Biochemist: The target is a ricin B lectin domain-containing protein from Aspergillus, possibly just one domain of it: MLEEIGFGHYCITNTNTPDKLLEVSASNHTSVTIGNPTTDCDPHQLWYIWGEGSYFHIRNGSGKCLAVSPPGAYSSVMGRDEPQVWIIEVVHEDHNFYGRIYANGTGLCLAQLPGANGTPQLQLVETSPDPNQIWKLWQMGA

The starting design is a 71-residue minibinder: QNYPTLGGFTDEDFYRLRALAEEGRVPAVRRRAAALGVTHPLARFRIRLLDRLAERRARERAAAGEPPPDQ

Predicted structure:
């Protein structure tokens, strides 16, 4: 039986880029991107996750919440000040959690897709077996 | 267990470091991290976060008037 994640701080990686971190871009403070771990422990790459049951809010260390507006297929994900509700479906667990991150009310989940400039894009997609929509939540603590 | 370790930095290594960090034992965190000899960038990032946690916990203990933890 898979358990729900605990509230607390996490680093978040995508299956296809397991050495890179989900972040809010330090350049524009709005774009959600995938970046190399910083040498300065940049708070843009650390996420606090809290909520109730499977309904979560996800906010990075600079105060930007994971969000999509308007929610829809292939909508780009952004960081914003106001929380948004996400559903985290755990599909595998070892000492950390592996799962899909859905925008509540849409049936669509976060995926890492190739970008035009080689920069990954974070978009909402339909559930599929593609590993680009499976995220590892590395527990960091409360 | 189908996902790779971070250059030999295991979840057990992480949890042992985190336990020291939660106690505010900054020198102990640093000594154990150094002994592990970690080079993987993500593992080093996670260790730096634990170092900052240790510093925060040490400051919280001092602010609360608690004695310094074992070093």
């Amino acid at each position: 039986m898979l358990e729900e994640i605990g509230f607390g701080h996490y680093c978040i990686t995508n299956t296809n880029t397991p050495d890179k971190l989900l972040e809010v871009s330090a350049s524009n403070h709005t774009s959600v991107t995938i970046g190399n771990p910083t040498t300065d422990c940049d708070p843009h790459q650390l996420w606090y996750i809290w909520g109730e049951g499977s309904y979560f809010h996800i906010r990075n260390g600079s105060g930007k919440c994971l969000a999509v507006s308007p929610p829809g297929a292939y909508s780009s994900v952004m960081g914003r000040d106001e929380p948004q509700v996400w559903i985290i479906e755990v599909v595998h667990e070892d000492h950390n959690f592996y799962g899909r991150i859905y925008a509540n009310g849409t049936g669509l989940c976060l995926a890492q897709l190739p970008g035009a400039n080689g920069t990954p894009q974070l978009q909402l997609v339909e559930t599929s077996p593609d590993p680009n929509q499976i995220w590892k939540l590395w527990q960091m603590g409360a | 267990q189908n996902y790779p370790t971070l250059g030999g930095f295991t979840d057990e290594d992480f949890y042992r470091l985190r336990a020291l960090a939660e106690e505010g034992r900054v020198p102990a965190v640093r000594r154990r991290a150094a002994a592990l000899g970690v080079t993987h960038p993500l593992a080093r990032f996670r260790i730096r976060l634990l170092d900052r946690l240790a510093e925060r916990r040490a400051r919280e203990r001092a602010a609360a008037g608690e004695p310094p933890p074992d070093q």

How does it sit?

Structural biologist: All the structures and binding outcomes here are computed, and none is measured. The binder's helix 3 lays L42, F45, R46 and L49 over a largely nonpolar target surface formed by C11, L21, P37, C41, L46, W138 and M140, while binder R48 and R52 reach the target's T38–C41 loop. From helix 1, D11 and Y15 meet the target's H95 region, and F14 rests on its Q139 and M140. In the binder's loops, L6 touches target W138 and H40 hydrogen-bonds to target D19. Each candidate is compared with the reference, the best design up to that point.

Biochemist: Take A19Q, in helix 1. The alanine makes no steady contact with the target.

Structural biologist: It is predicted to be strongly deleterious, and no reliable bound arrangement emerges. The contacts don't explain this, though a larger side chain might disturb the binder's own packing.

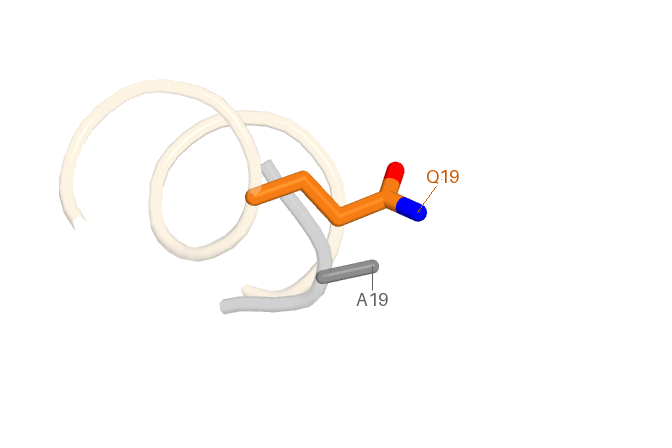
A19Q, with no target residue near enough to draw; close-ups show old side chains in gray, new ones in orange and target residues in blue. Dashes in these pictures mark polar contacts in a single prediction; some don't hold up in repeat predictions, and the text doesn't count them.

Biochemist: What about L42K/L49M? Binder L42 sits against target L21, P37 and W138, and binder L49 against target C41, L46 and M140.

Structural biologist: The pair is predicted to destabilize the complex severely. The binder can't be placed with confidence. Putting lysine's charge among nonpolar groups is plausibly costly, but the methionine may contribute too.

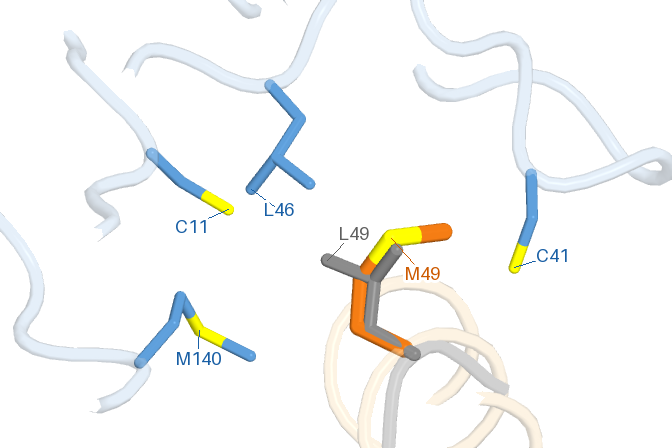
L49M, laid onto the earlier design's pose, with target C11, C41, L46 and M140.

Biochemist: And R18G? That helix 1 arginine only grazes target Q139, M140 and G141.

Structural biologist: It is predicted to diminish binding greatly, leaving no dependable pose. Such light contacts hardly account for that. Glycine's flexibility may weaken the helix.

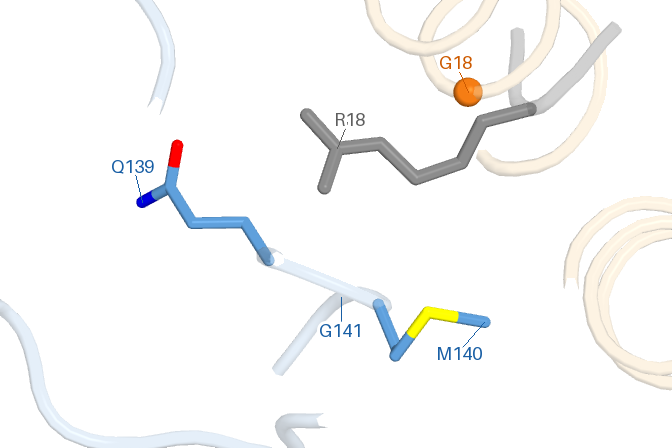
R18G beside target Q139, M140 and G141.

Biochemist: H40D/L49K changes the binder histidine that hydrogen-bonds to target D19, along with the leucine on target C41, L46 and M140.

Structural biologist: This candidate is predicted to impair binding badly, and its position on the target becomes uncertain. The new aspartate could repel target D19, and the lysine would bring charge onto a nonpolar patch. Either or both could be responsible.

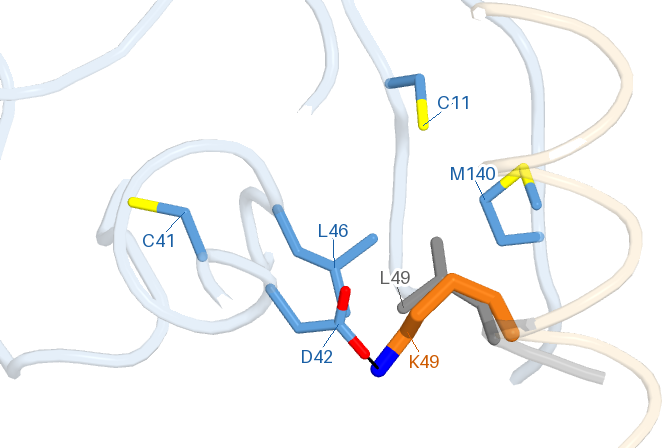
L49K with target C11, C41, D42, L46 and M140.

Biochemist: How does D51L fare? The aspartate is on helix 3 and has no lasting target contact.

Structural biologist: It is predicted to be neutral, so the starting design remains the reference. The leucine doesn't engage the target either, which probably explains the tolerance. Binder R48 gains a salt bridge to target D42, without evident benefit.

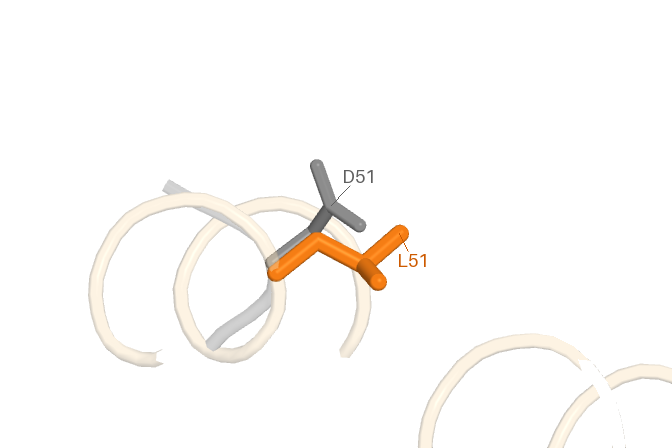
D51L, with no target residue close enough to be drawn.

Biochemist: Suppose binder L42, on target L21, P37 and W138, becomes aromatic: L42F.

Structural biologist: That is predicted to be deleterious. The ring keeps those partners and adds target C11 and T13, but binder R46 loses its hydrogen bond to the backbone of target Q139. The extra bulk may shift the helix, so touching more of the target need not mean fitting it better.

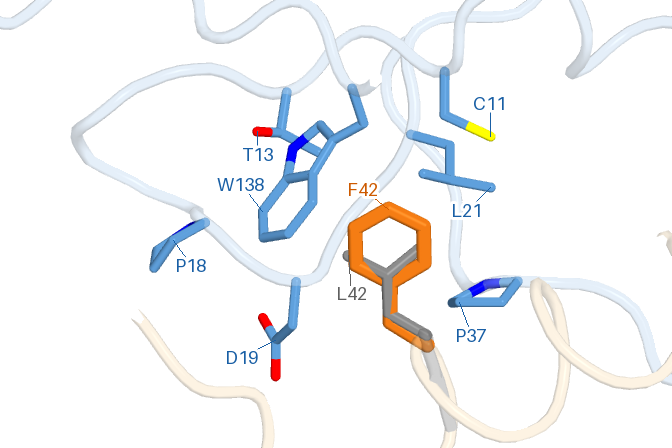
L42F among target C11, T13, P18, D19, L21, P37 and W138.

Biochemist: L42Q/F45L alters that same leucine and the binder phenylalanine lying on target C11, L21, P37, C41 and Q45.

Structural biologist: Together they are predicted to destabilize the complex greatly, and no convincing pose remains. One mutation adds polarity and the other removes a broad ring, so both could erode the hydrophobic contact.

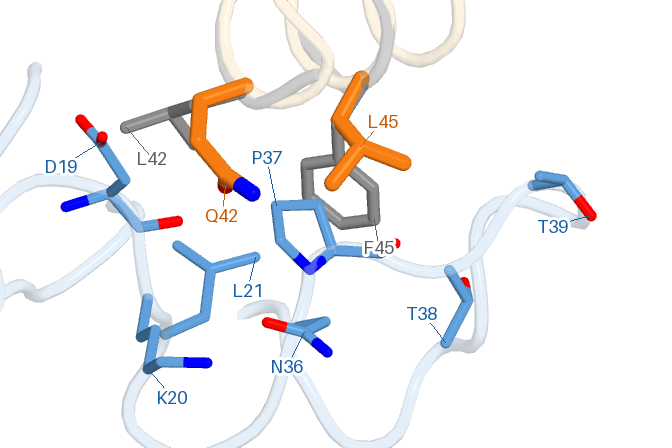
L42Q/F45L, laid onto the earlier design's pose, near target D19, L21, P37, T38 and T39.

Biochemist: What happens with R48Y? The arginine hydrogen-bonds to the backbone of target T38 and leans on target T39 and C41.

Structural biologist: The mutation is predicted to diminish binding sharply, with no trustworthy placement of the binder. Arginine's flexible chain and hydrogen-bond donors likely suit this loop's backbone in a way that a rigid tyrosine ring cannot.

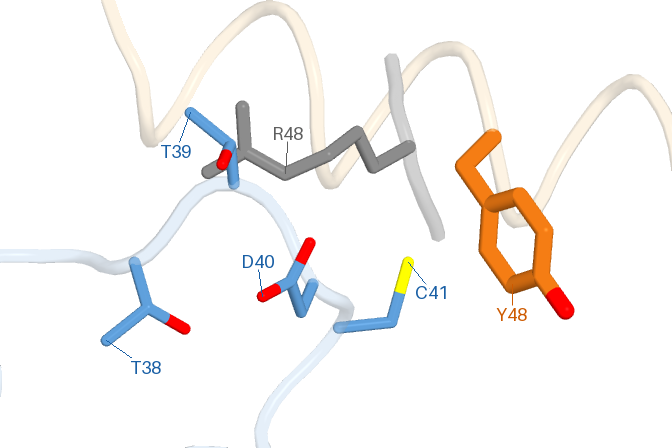
R48Y beside target T38, T39, D40 and C41.

Biochemist: Then R46A. This binder arginine lies across target W138 and M140 and hydrogen-bonds to the backbone of target Q139.

Structural biologist: It is predicted to boost binding substantially, and this candidate becomes the reference. The alanine touches only target W138. Elsewhere, binder Y3 settles against target T15, H92 and I134, while binder D11 loses its packing on target H95 and binder Y15 its hydrogen bond to that residue's backbone. My inference is that a long, charged side chain suited this nonpolar spot poorly, and that removing it lets the binder reseat.

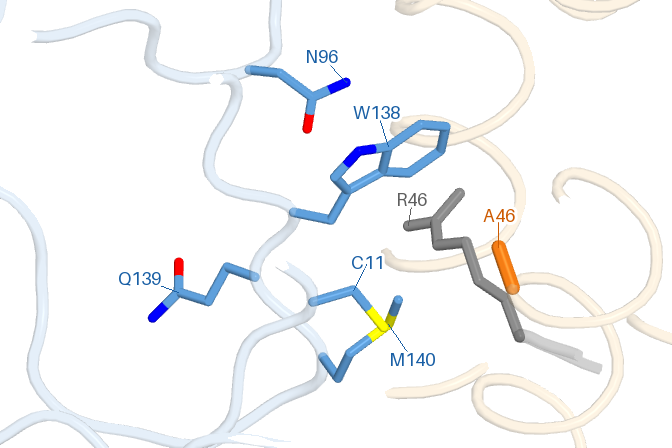
R46A with target C11, N96, W138, Q139 and M140.

Biochemist: On that background comes D11I/L53Q. Binder D11, though close to the like charge of target D94, now hydrogen-bonds to target N96 and Y98 and forms a salt bridge with target K136. Binder L53 rests on target G141.

Structural biologist: The combination is predicted to be highly deleterious, and the pose is no longer well defined. Isoleucine can make none of those polar bonds, a likely cost, although the effect of L53Q can't be separated out.

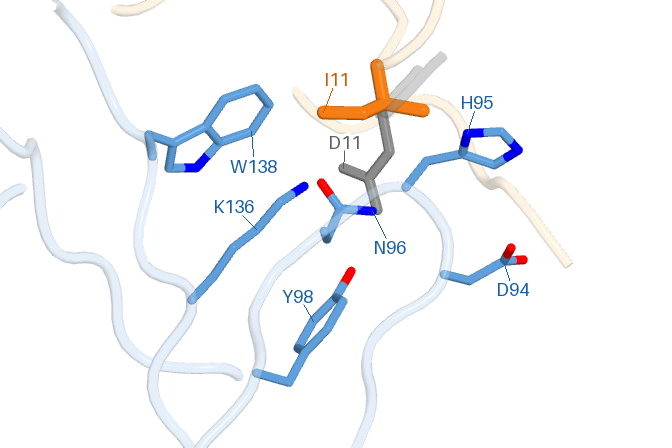
D11I with target D94, H95, N96, Y98, K136 and W138.

Biochemist: What of Q1M/F45L? Binder Q1 brushes target H92, and binder F45 covers target C11, L21, P37, C41 and L46.

Structural biologist: This is predicted to impair binding severely. The methionine finds target P131 and I134, but the leucine holds on to target P37 alone. Binder L42 also loses target T13, and binder R52 its hydrogen bond to the backbone of target D40. Leucine seems too small to span the ring's patch, though F45L never appears by itself.

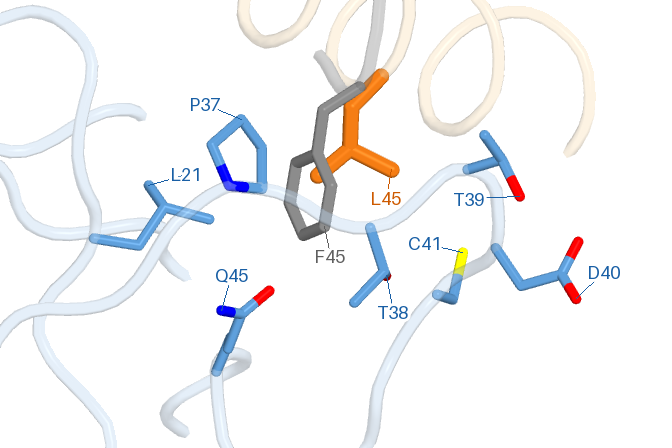
F45L near target L21, P37, T38, T39, D40, C41 and Q45.

Biochemist: In A46L/D51L, the binder's alanine touches target W138, and its aspartate has no steady target partner.

Structural biologist: These mutations are predicted to stabilize the complex, and both pass into the new reference. Binder L46 reaches target C11, W138 and M140, while L51 stays clear of the target. Binder R48 regains its hydrogen bond to the target's T38 backbone, although binder D11 loses packing on target Y98, and binder L42 on target T13 and W138. Since D51L alone was neutral in the starting design, A46L is the likelier cause, filling nonpolar space without arginine's charge.

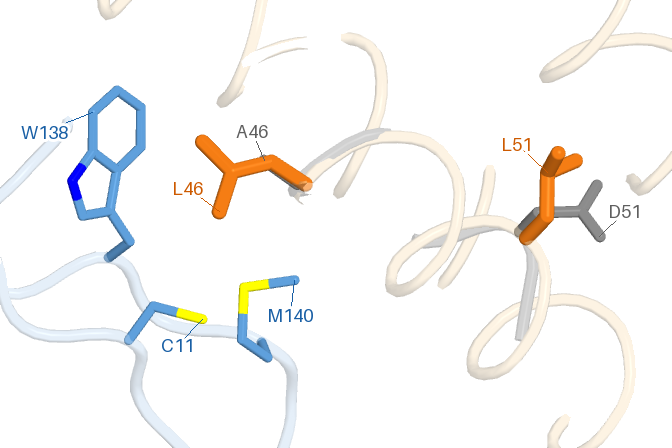
A46L/D51L, with target C11, W138 and M140.

Biochemist: E12D/R57K keeps both charges. Binder E12 lies against target H95, and binder R57 skims target G141 and A142.

Structural biologist: The swaps are predicted to be neutral, and the reference stands. The shorter aspartate just reaches target H95, the lysine has no steady contact, and binder D11 stops packing on target N96. These peripheral contacts appear to contribute little.

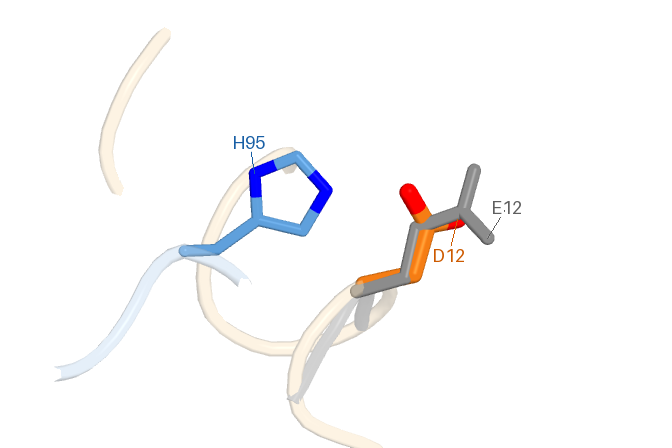
E12D beside target H95.

Biochemist: And R56K, where the binder arginine has only a glancing contact with target A142?

Structural biologist: It is predicted to leave binding essentially unchanged, and isn't kept. The lysine makes no lasting contact, and binder R18 loses a hydrogen bond to target Q139. This stretch of helix 3 probably lies outside the main interface.

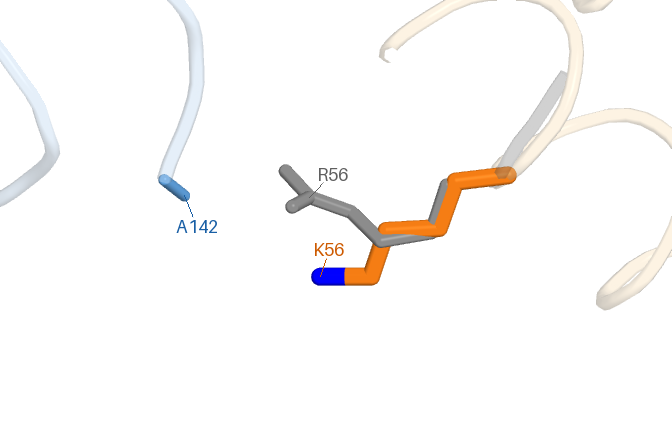
R56K near target A142.

Biochemist: Consider L46F/L50N. Binder L46 contacts target C11, W138 and M140, and binder L50 also presses on that methionine.

Structural biologist: The pair is predicted to diminish binding. The phenylalanine keeps target C11 and W138 but loses M140, which the asparagine scarcely reaches. Binder R18 and E22 pick up target M140 and G141, respectively, while binder Y3 loses target I134, binder L6 loses target P18, and binder D11 loses its hydrogen bond to target N96. Poorer nonpolar cover of M140 may be the cost, and either mutation could contribute.

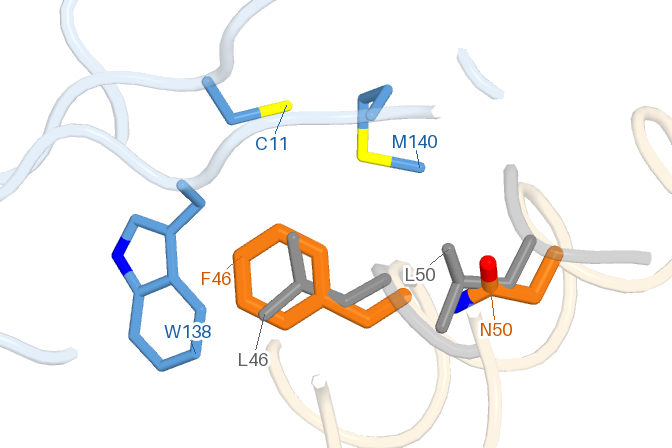
L46F/L50N with target C11, W138 and M140.

Biochemist: E12N takes the charge off the binder residue that rests on target H95. Does that matter?

Structural biologist: It is predicted to be neutral, so the reference holds. Like aspartate, asparagine only brushes the histidine. Neither the glutamate's length nor its charge seems important.

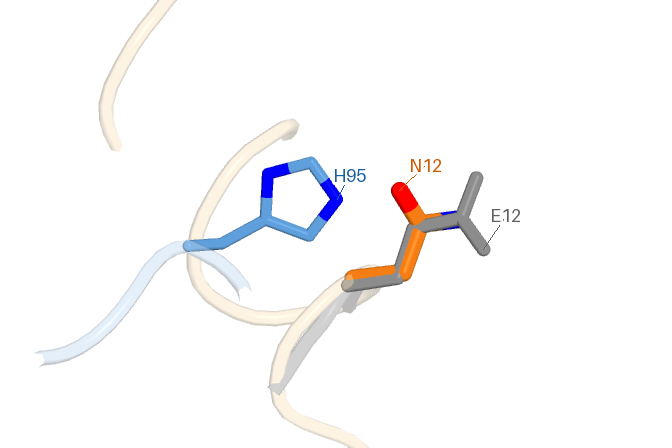
E12N beside target H95.

Biochemist: What about L46E/L53I? Binder L46 sits on target C11, W138 and M140, while binder L53 lightly touches target M140 and G141.

Structural biologist: They are predicted to destabilize the complex drastically, with no credible bound pose. Burying a carboxylate against tryptophan and sulfur-containing side chains is the probable problem, in keeping with arginine's poor showing there. A contribution from L53I can't be excluded.

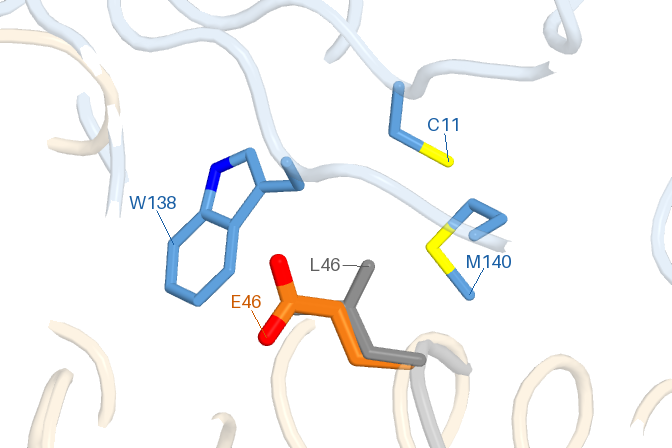
L46E, laid onto the earlier design's pose, with target C11, W138 and M140.

Biochemist: Which design comes out best overall?

Structural biologist: The one carrying R46L/D51L relative to the start. It is predicted to improve binding greatly over the starting design, and its modelled interface is confident. Its sequence is: QNYPTLGGFTDEDFYRLRALAEEGRVPAVRRRAAALGVTHPLARFLIRLLLRLAERRARERAAAGEPPPDQ

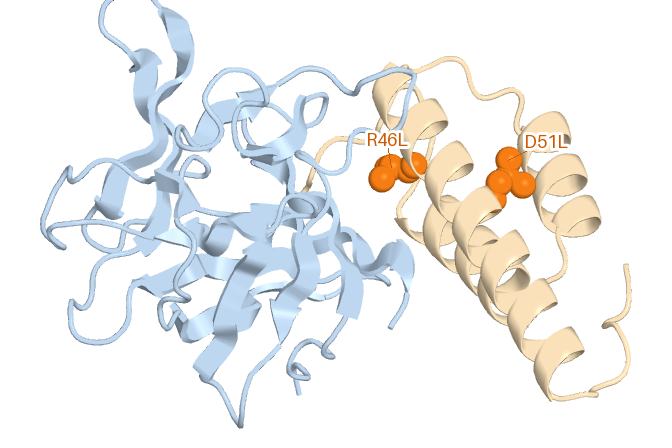
The whole final complex, with the target in pale blue, the binder in pale orange and the side chains that differ from the start as orange spheres.

Biochemist: So what does this target want from a binder?

Structural biologist: The predictions favor a nonpolar face on helix 3, with binder L42, F45, L46, L49 and L50 covering target C11, L21, P37, C41, W138 and M140. Size matters as well as polarity. Binder position 42 prefers leucine to phenylalanine, position 45 seems to need its ring, and position 46 does well with alanine and apparently better with leucine.

Around that face, they favor arginine at binder position 48 for the backbone of target T38 and T39, and probably aspartate at 11 for target N96, Y98 and K136. Binder Y3, L6 and F14 add further packing in the model, though none was varied. Binder positions 12, 51, 56 and 57 tolerate the substitutions tried.

The predictions argue against glycine at binder position 18 and glutamine at 19, even though those sites had little or no target contact to begin with. They also disfavor charged or polar side chains on the nonpolar face and an acid facing target D19, although much of that evidence comes from paired mutations.